User: What surface does this nanobody cover on its target, a RES domain-containing protein from Actinomycetaceae?

Target: MDFADRLAEVLYDAWGMKVTGSFAAAGGVVFNPGVFAVPHEEASYQEGVYSFYYCERASRGAALFQTTNRQVFDHCVLQYYGNPLRSRYGFPELTLGNAASIRSGWAMTHTDSSLRHDYLGIRSDDGNFYPCETSDFRLLAGLSHVVEYSPLDVLECYLREDAAPLLSQWLSKPAG

Starting nanobody: EVQLVESGGGLVQAGGSLRLSCVASGITIGDSLLAWYRQPPGNERDWVATIYRRIINYADSVKGRFTVSRDNAKNTLYLQMNSLEPEDTATYYCWDFRSDIWGQGTLVTVSS

A model of the two together, with the target as the first chain:
């Protein structure tokens, strides 16, 4: 089972969310919560760019993130749903993408414009560039720790209470 | 069928060194998400290290003393343990995350 199918299965199990459509379809991919008139998410693939959106009713805002790289896209979608999924299953939150700093030796790449706070992606310690346009530096910090793993392996770690073996270092202390 | 077989455990004095091996079959260790765990006597299994391709991570308690490596031709994962302390006494296991298969373990005893 690939990452997209597994995530769709998990989202349905957690919340009855129906992931419909496809990147080939004009409407893209829709993350349908099954409740009419509530906010939802959508994804598109246009001109080689994957985009992920928060949508309210008939309004699709600016993309939360965009990338030309499918593995980056999958990791970013996973991070968006990761702690909400953990909360739904009664697992401790992860600080990854919240309080974690960018991975040592990695760097965020910024736009040239001083009037925009958008990032272009991250560069690894061995020089690889992972494109990810976003204003969310926390997304990029989390991405730097996981992008080299299989998104499916990372998803399965999110679904373990102990988050082992990839994510345990980011387990928050139990609130209770 | 995935199988993992650990070896190399034994009795060693504090400050000494050991190298553990985990021989795998049914998987290709170069493409696998593998981990070393240890179970001290009377305690739960504790994470020691994880390896996936070029990425190796260590528990804080073993950083700088333990080193993970692998030999893809022999399909073998290694744990080099240096500067051993009595608290390193445990049964050491390798684990393949994707199959959820554990080896039988190899006992390491560090005497003071």
């Amino acid at each position: 089972m690939d990452f997209a199918d597994r995530l769709a299965e998990v989202l349905y199990d957690a919340w009855g969310m129906k992931v419909t459509g496809s990147f080939a379809a004009a409407g893209g991919v829709v993350f349908n919560p099954g409740v009419f008139a509530v906010p939802h998410e959508e994804a598109s693939y246009q001109e080689g760019v994957y985009s992920f959106y928060y949508c309210e009713r008939a309004s699709r805002g600016a993309a939360l993130f965009q990338t030309t790289n499918r593995q980056v896209f999958d990791h970013c979608v996973l991070q968006y749903y990761g702690n909400p999924l953990r909360s739904r299953y009664g697992f401790p939150e992860l600080t990854l993408g919240n309080a974690a700093s960018i991975r040592s030796g990695w760097a965020m790449t910024h736009t040239d414009s001083s009037l925009r706070h958008d990032y272009l992606g991250i560069r690894s310690d061995d020089g690889n560039f992972y494109p990810c346009e976003t204003s969310d530096f926390r997304l990029l910090a989390g991405l730097s720790h996981v992008v080299e793993y299989s998104p499916l392996d990372v998803l399965e770690c999110y679904l373990r209470e102990d988050a082992a073996p990839l994510l345990s270092q980011w387990l928050s202390k139990p609130a209770g | 069928e995935v199988q993992l077989v650990e070896s190399g455990g034994g009795l060693v004095q504090a400050g000494g060194s050991l190298r553990l091996s985990c021989v795998a079959s049914g998987i290709t260790i170069g493409d696998s998400l593998l981990a070393w765990y240890r179970q001290p006597p009377g305690n739960e299994r504790d994470w020691v290290a994880t390896i996936y391709r070029r990425i190796i991570n260590y528990a804080d308690s073993v950083k700088g003393r333990f080193t993970v490596s692998r030999d893809n031709a022999k399909n073998t994962l290694y744990l080099q343990m240096n500067s051993l302390e009595p608290e390193d006494t445990a049964t050491y296991y390798c684990w393949d995350f994707r199959s959820d298969i554990w080896g039988q373990g190899t006992l390491v005893t560090v005497s003071s």

Advisor: It covers helices and loops toward the target's C-terminal end. There, P165 and L166 form a nonpolar patch near Y149, with charged residues such as E148, D153 and R160 around it. Numbering is sequential along each chain and follows no antibody scheme. All structures and outcomes here are computed rather than measured.

User: What happens with L33->P and R98->L together?

Advisor: The binder's L33, in CDR1, rests against the target's D153, P165 and L166, while R98, in CDR3, forms a salt bridge with D153. The pair is expected to reduce affinity greatly, so the starting design remains the reference, the best so far. The model finds no reliable placement for this variant. Proline may distort the backbone, and leucine cannot pair with a charge, but their effects cannot be separated.

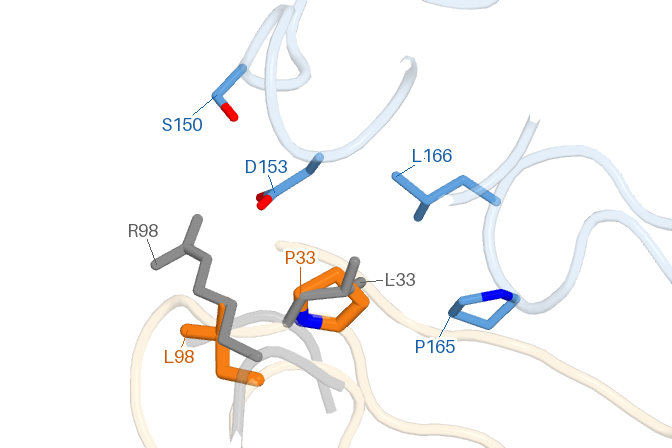
L33->P and R98->L are shown near the target's D153, P165 and L166, with old side chains gray, new ones orange and target residues blue. Each close-up shows one of several predicted models, with close polar atoms joined by dashes; the text counts only contacts that most of the models share.

User: What about I55->R in CDR2?

Advisor: I55 lies against the target's E148 and Y149. The edit is computed to be unfavorable and is dropped. Arginine forms a salt bridge with E148 and hydrogen bonds to Y149 and the backbone of H145, but it also presses against the target's R103. Repulsion between these positive charges may offset the new bonds.

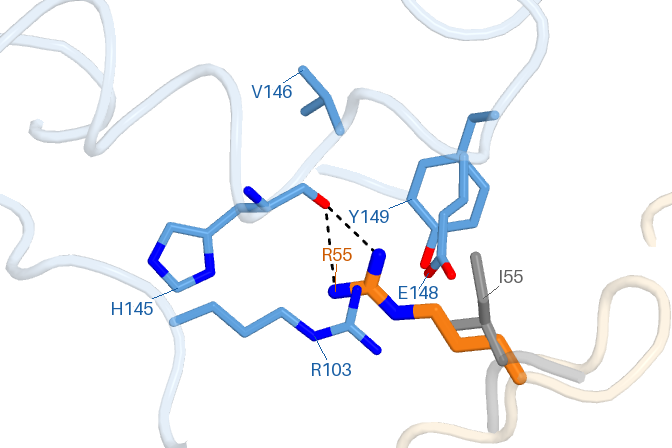
I55->R is shown with the target's R103, H145, E148 and Y149.

User: And N57->L, in the same loop?

Advisor: N57 makes a hydrogen bond to the target's Y149. Replacing it is expected to enhance affinity, and this variant becomes the reference. Leucine gives up that bond and meets the target's L166, while the binder's T50 gains a hydrogen bond to the backbone of P165. Covering the nonpolar patch is probably worth more than the old polar contact.

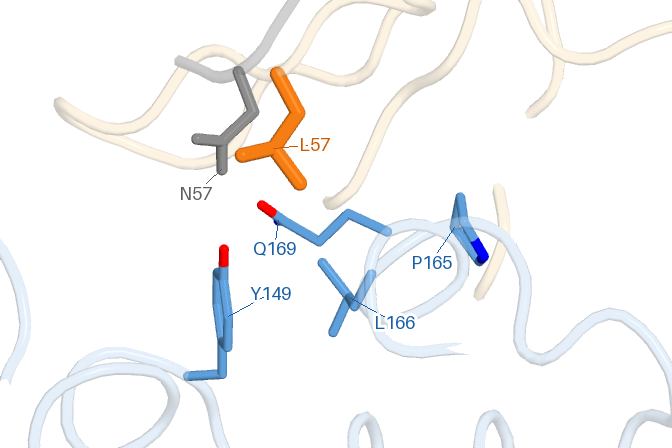
N57->L is shown with the target's Y149, P165, L166 and Q169.

User: How does I55->R fare with L57 in place?

Advisor: The isoleucine still touches the target's E148 and Y149. By the model, the variant is less likely to bind, so the reference stays. Arginine again bonds to both residues, and the binder's framework residue Y37 gains a hydrogen bond to the target's D162. The nearness of R103 remains a possible cost.

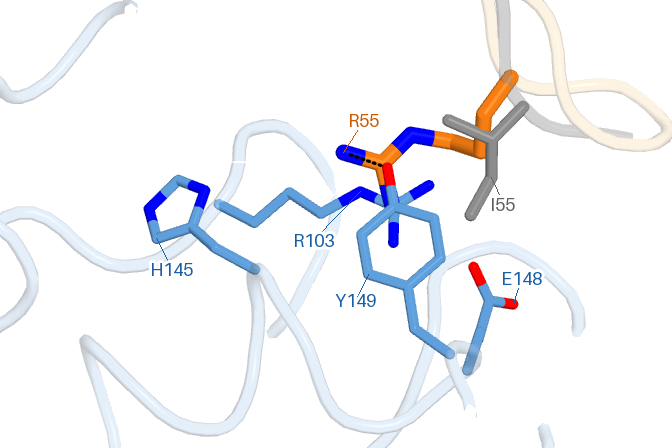
I55->R appears beside the target's R103, E148 and Y149.

User: What if I55->R comes with S99->R?

Advisor: I55 has the same neighbors, while S99, in CDR3, has no lasting contact with the target. This combination is computed to be favorable, and both edits join L57 in the reference. R55 sits as before, and the binder's Y37 now bonds to the target's R160 and D162 and touches A164. The binder's R54 loses its salt bridge to the target's D125.

Since I55->R alone is unfavorable on the same background, the difference points to S99->R, at least in this pairing. Yet R99 makes no steady contact either, so its effect may be indirect.

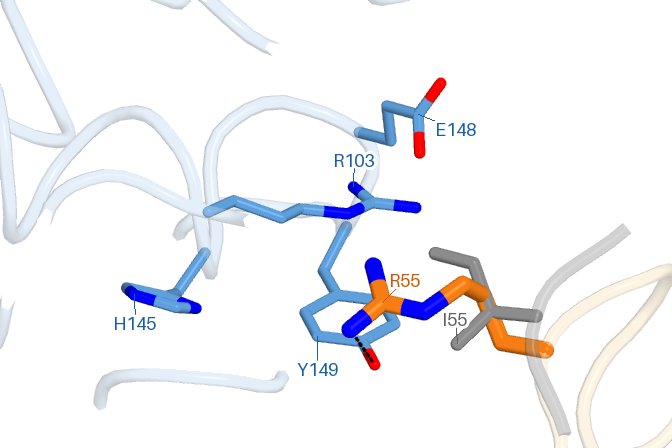
The I55->R edit of this pair is shown with the target's R103, E148 and Y149.

User: What does L33->Y do?

Advisor: L33 sits among the target's D153, P165 and L166. Tyrosine is expected to reduce affinity sharply and is not kept. It hydrogen bonds to D153 and still touches L166, but loses P165. The larger, flat ring probably fits this space poorly.

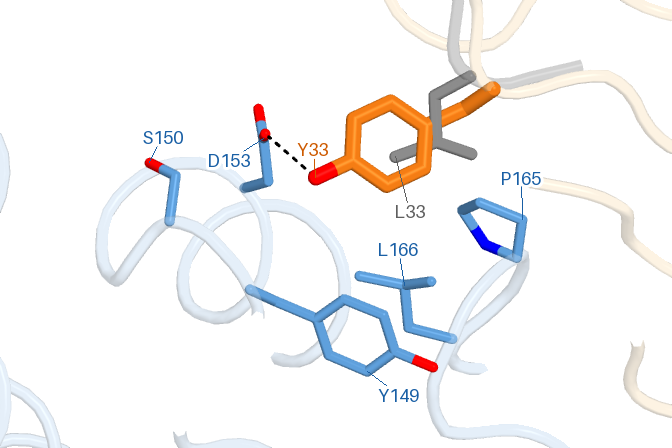
L33->Y is shown with the target's D153, P165 and L166.

User: What about reversing a charge with R55->E?

Advisor: R55 pairs with the target's E148, bonds to Y149 and lies against R103. Predicted affinity is essentially unchanged, and the reference keeps arginine. Glutamate still touches and hydrogen bonds to Y149, but has neither the salt bridge nor the repulsion from R103. Those losses may cancel, which suggests that the sign of the charge matters little here.

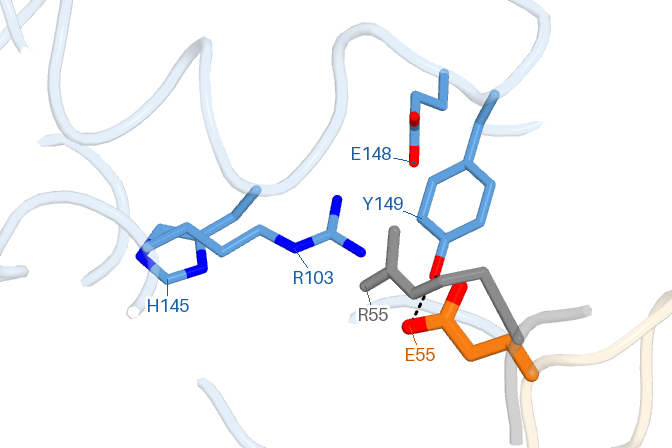
R55->E is shown with the target's R103, E148 and Y149.

User: And T50->V in CDR2?

Advisor: T50 touches the target's P165 and hydrogen bonds to its backbone. The variant is far less likely to bind, by the model, and is set aside. No dependable bound arrangement emerges. Valine is nearly the same shape as threonine but has a methyl in place of the hydroxyl, so the missing hydrogen bond is the likely cause.

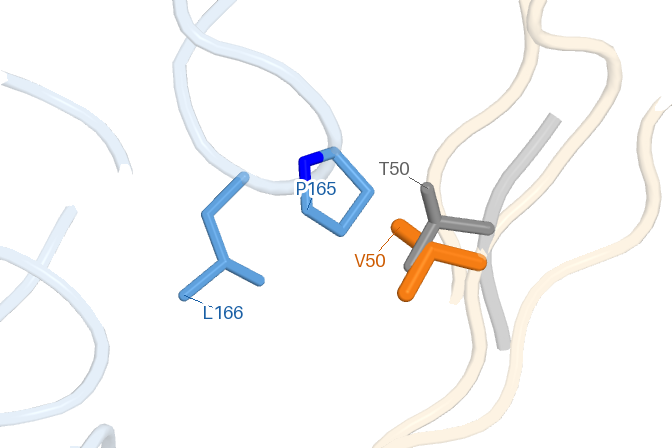
T50->V is shown with the target's P165 and L166.

User: How does L33->I compare?

Advisor: The leucine contacts the target's D153, P165 and L166. Isoleucine is expected to enhance affinity, and it enters the reference. It touches the same residues, so the contacts alone do not explain the gain. Branching closer to the backbone may give a snugger fit.

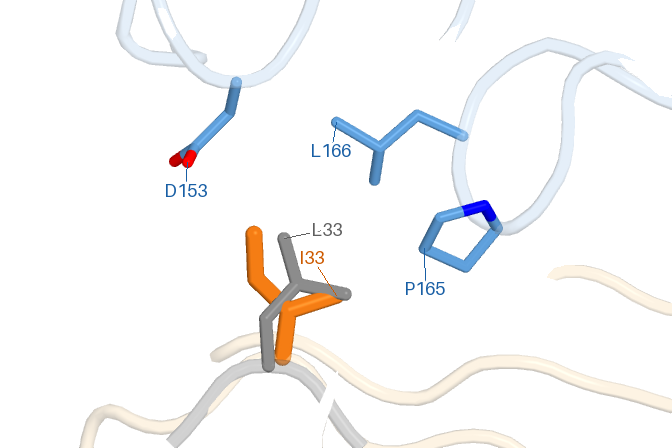
L33->I is shown with the target's D153, P165 and L166.

User: What about W95->K with F97->R, both in CDR3?

Advisor: W95 lies against the target's R160 and P165, and F97 against D153, E156, C157 and P165. The pair is computed to be strongly unfavorable, leaving the reference unchanged. The model cannot place this variant with confidence. Flexible, charged chains probably cannot replace the broad ring surfaces, even with acidic residues nearby, though neither edit can be blamed individually.

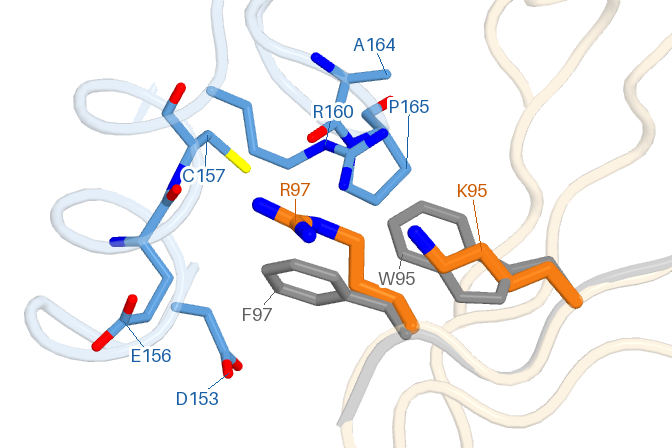
W95->K and F97->R are laid onto the earlier design's pose, near the target's D153, E156, C157, R160 and P165.

User: What happens with L57->F?

Advisor: L57 rests on the target's L166. Phenylalanine makes binding less likely in the model, so leucine stays. The ring meets the target's Q169 instead, and the binder's R55 loses its salt bridge to E148. It may be too bulky to settle where leucine does.

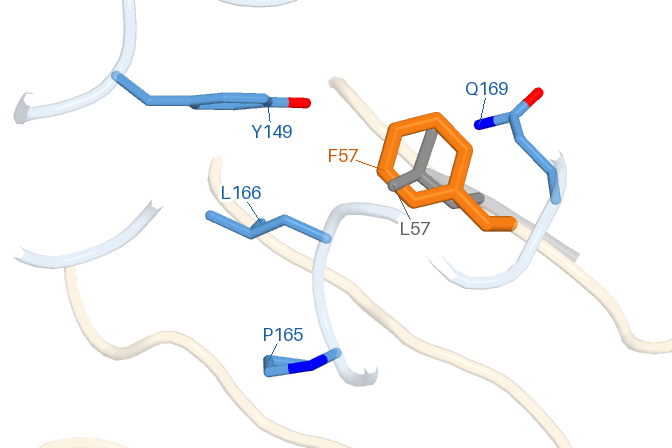
L57->F is shown with the target's Y149, L166 and Q169.

User: And F97->L?

Advisor: F97 spans the target's D153, E156, C157 and P165. A large reduction in affinity is expected, and the edit is dropped. Leucine keeps D153 and P165 but no longer reaches E156 or C157. The binder's W47 gains contact with P165, but its I33 loses P165, Y37 loses the bond to D162, and R55 loses the bridge to E148. The change seems to unsettle the wider interface.

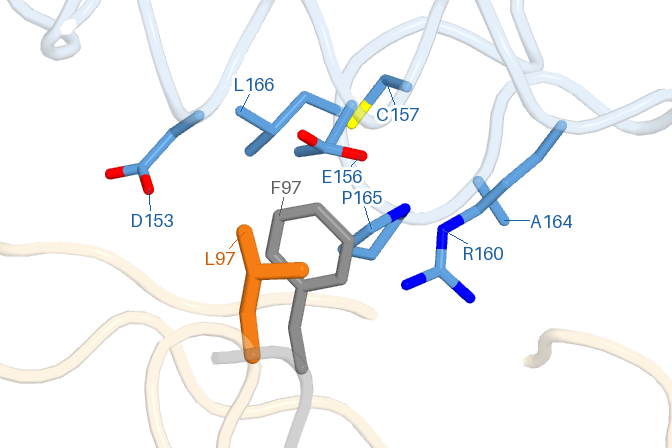
F97->L is shown with the target's D153, E156, C157 and P165.

User: What does W95->M do?

Advisor: W95 leans on the target's R160 and P165. Methionine is computed to be unfavorable and is not carried forward. It makes no persistent target contact. The binder's W47 picks up P165, while I33 loses it and Y37 loses its bond to the target's D162. A slender chain apparently cannot fill the space of the indole ring.

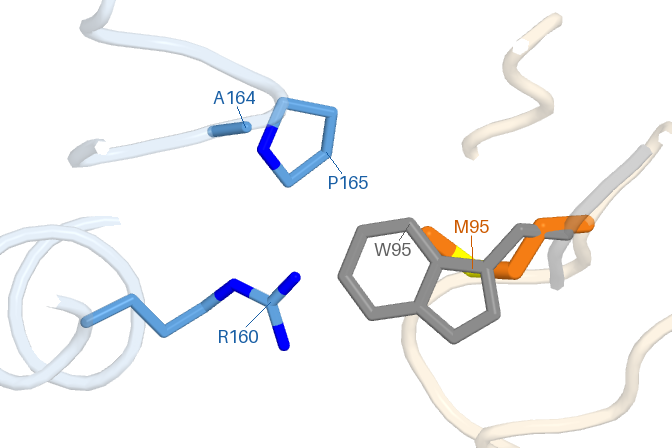
W95->M is shown with the target's R160, A164 and P165.

User: How about L57->H?

Advisor: The leucine touches the target's L166. With histidine, the nanobody is much less likely to bind, by the model, and the reference stands. Histidine leaves L166 and hydrogen bonds to the target's Q169, while the binder's R54 loses its salt bridge to E148. As with phenylalanine, Q169 seems a poor substitute for L166.

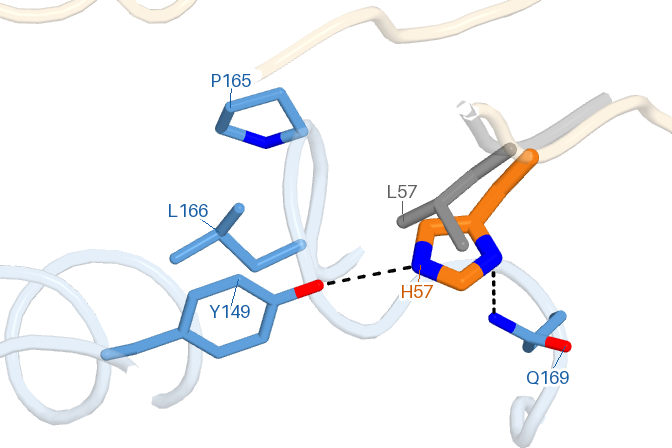
L57->H is shown with the target's Y149, L166 and Q169.

User: What is the effect of W95->L?

Advisor: The tryptophan covers the target's R160 and P165. Leucine is expected to reduce affinity greatly, so W95 stays. Like methionine, it has no steady hold on the target, with the same changes at the binder's I33, Y37 and W47. Losing the ring probably hurts both variants, but the contacts do not explain why leucine fares worse.

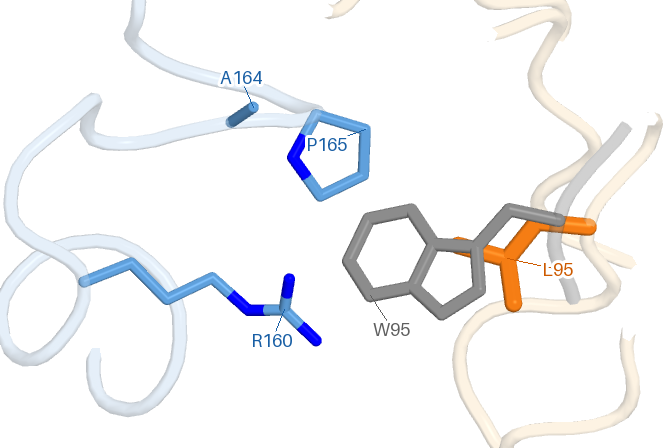
W95->L is shown with the target's R160, A164 and P165.

User: And F97->S?

Advisor: F97 lies across the target's D153, E156, C157 and P165. The edit is computed to be unfavorable and is not kept. Serine retains only P165, while the binder's W95 gains contact with the target's A164. Lost packing is the likely cost. However, serine does less harm than the larger leucine, perhaps because the surrounding contacts survive.

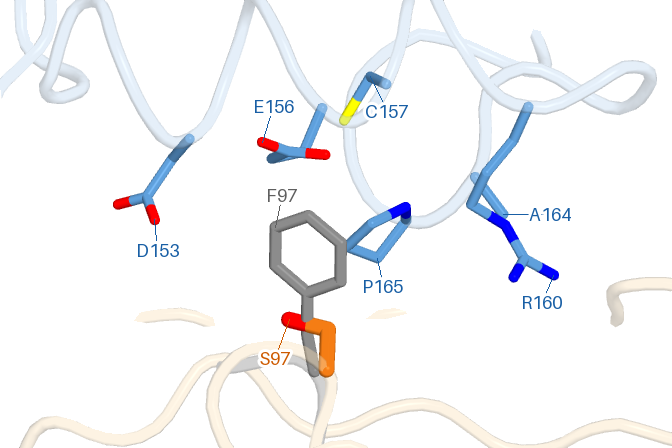
F97->S is shown with the target's D153, E156, C157 and P165.

User: Which design comes out best, and what does this target want from a binder?

Advisor: The best carries L33->I, I55->R, N57->L and S99->R. By the model, it is far more likely to bind than the start, and its interface is predicted with confidence.

Final nanobody: EVQLVESGGGLVQAGGSLRLSCVASGITIGDSILAWYRQPPGNERDWVATIYRRRILYADSVKGRFTVSRDNAKNTLYLQMNSLEPEDTATYYCWDFRRDIWGQGTLVTVSS

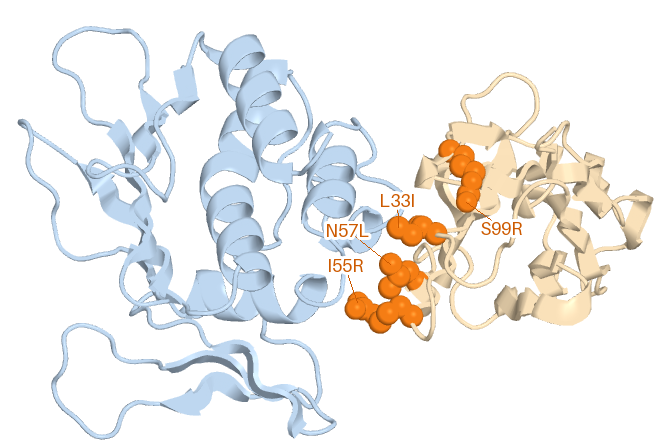
The whole final complex is shown with the target pale blue, the binder pale orange and side chains that differ from the start as orange spheres.

The predictions favor close packing around the target's P165 and L166. On the binder, that means isoleucine at 33, leucine at 57, the aromatic rings of W95 and F97, and a threonine at 50 that can bond to the backbone of P165.

Polar contacts surround this core: the binder's R54 pairs with the target's D126 and E148, R98 pairs with D153, and Y37 bonds to R160 and D162, though no variant changes any of these alone. The binder's Y52 and R55 meet the target's Y149. Position 55 accepts either charge once R99 is present, and R99 appears helpful without a steady contact.

The predictions disfavor rings at 33 or 57, smaller or nonaromatic side chains at 95 and 97, and loss of the hydroxyl at 50. They also weigh against giving up contact with the target's P165 or L166 in exchange for a new hydrogen bond.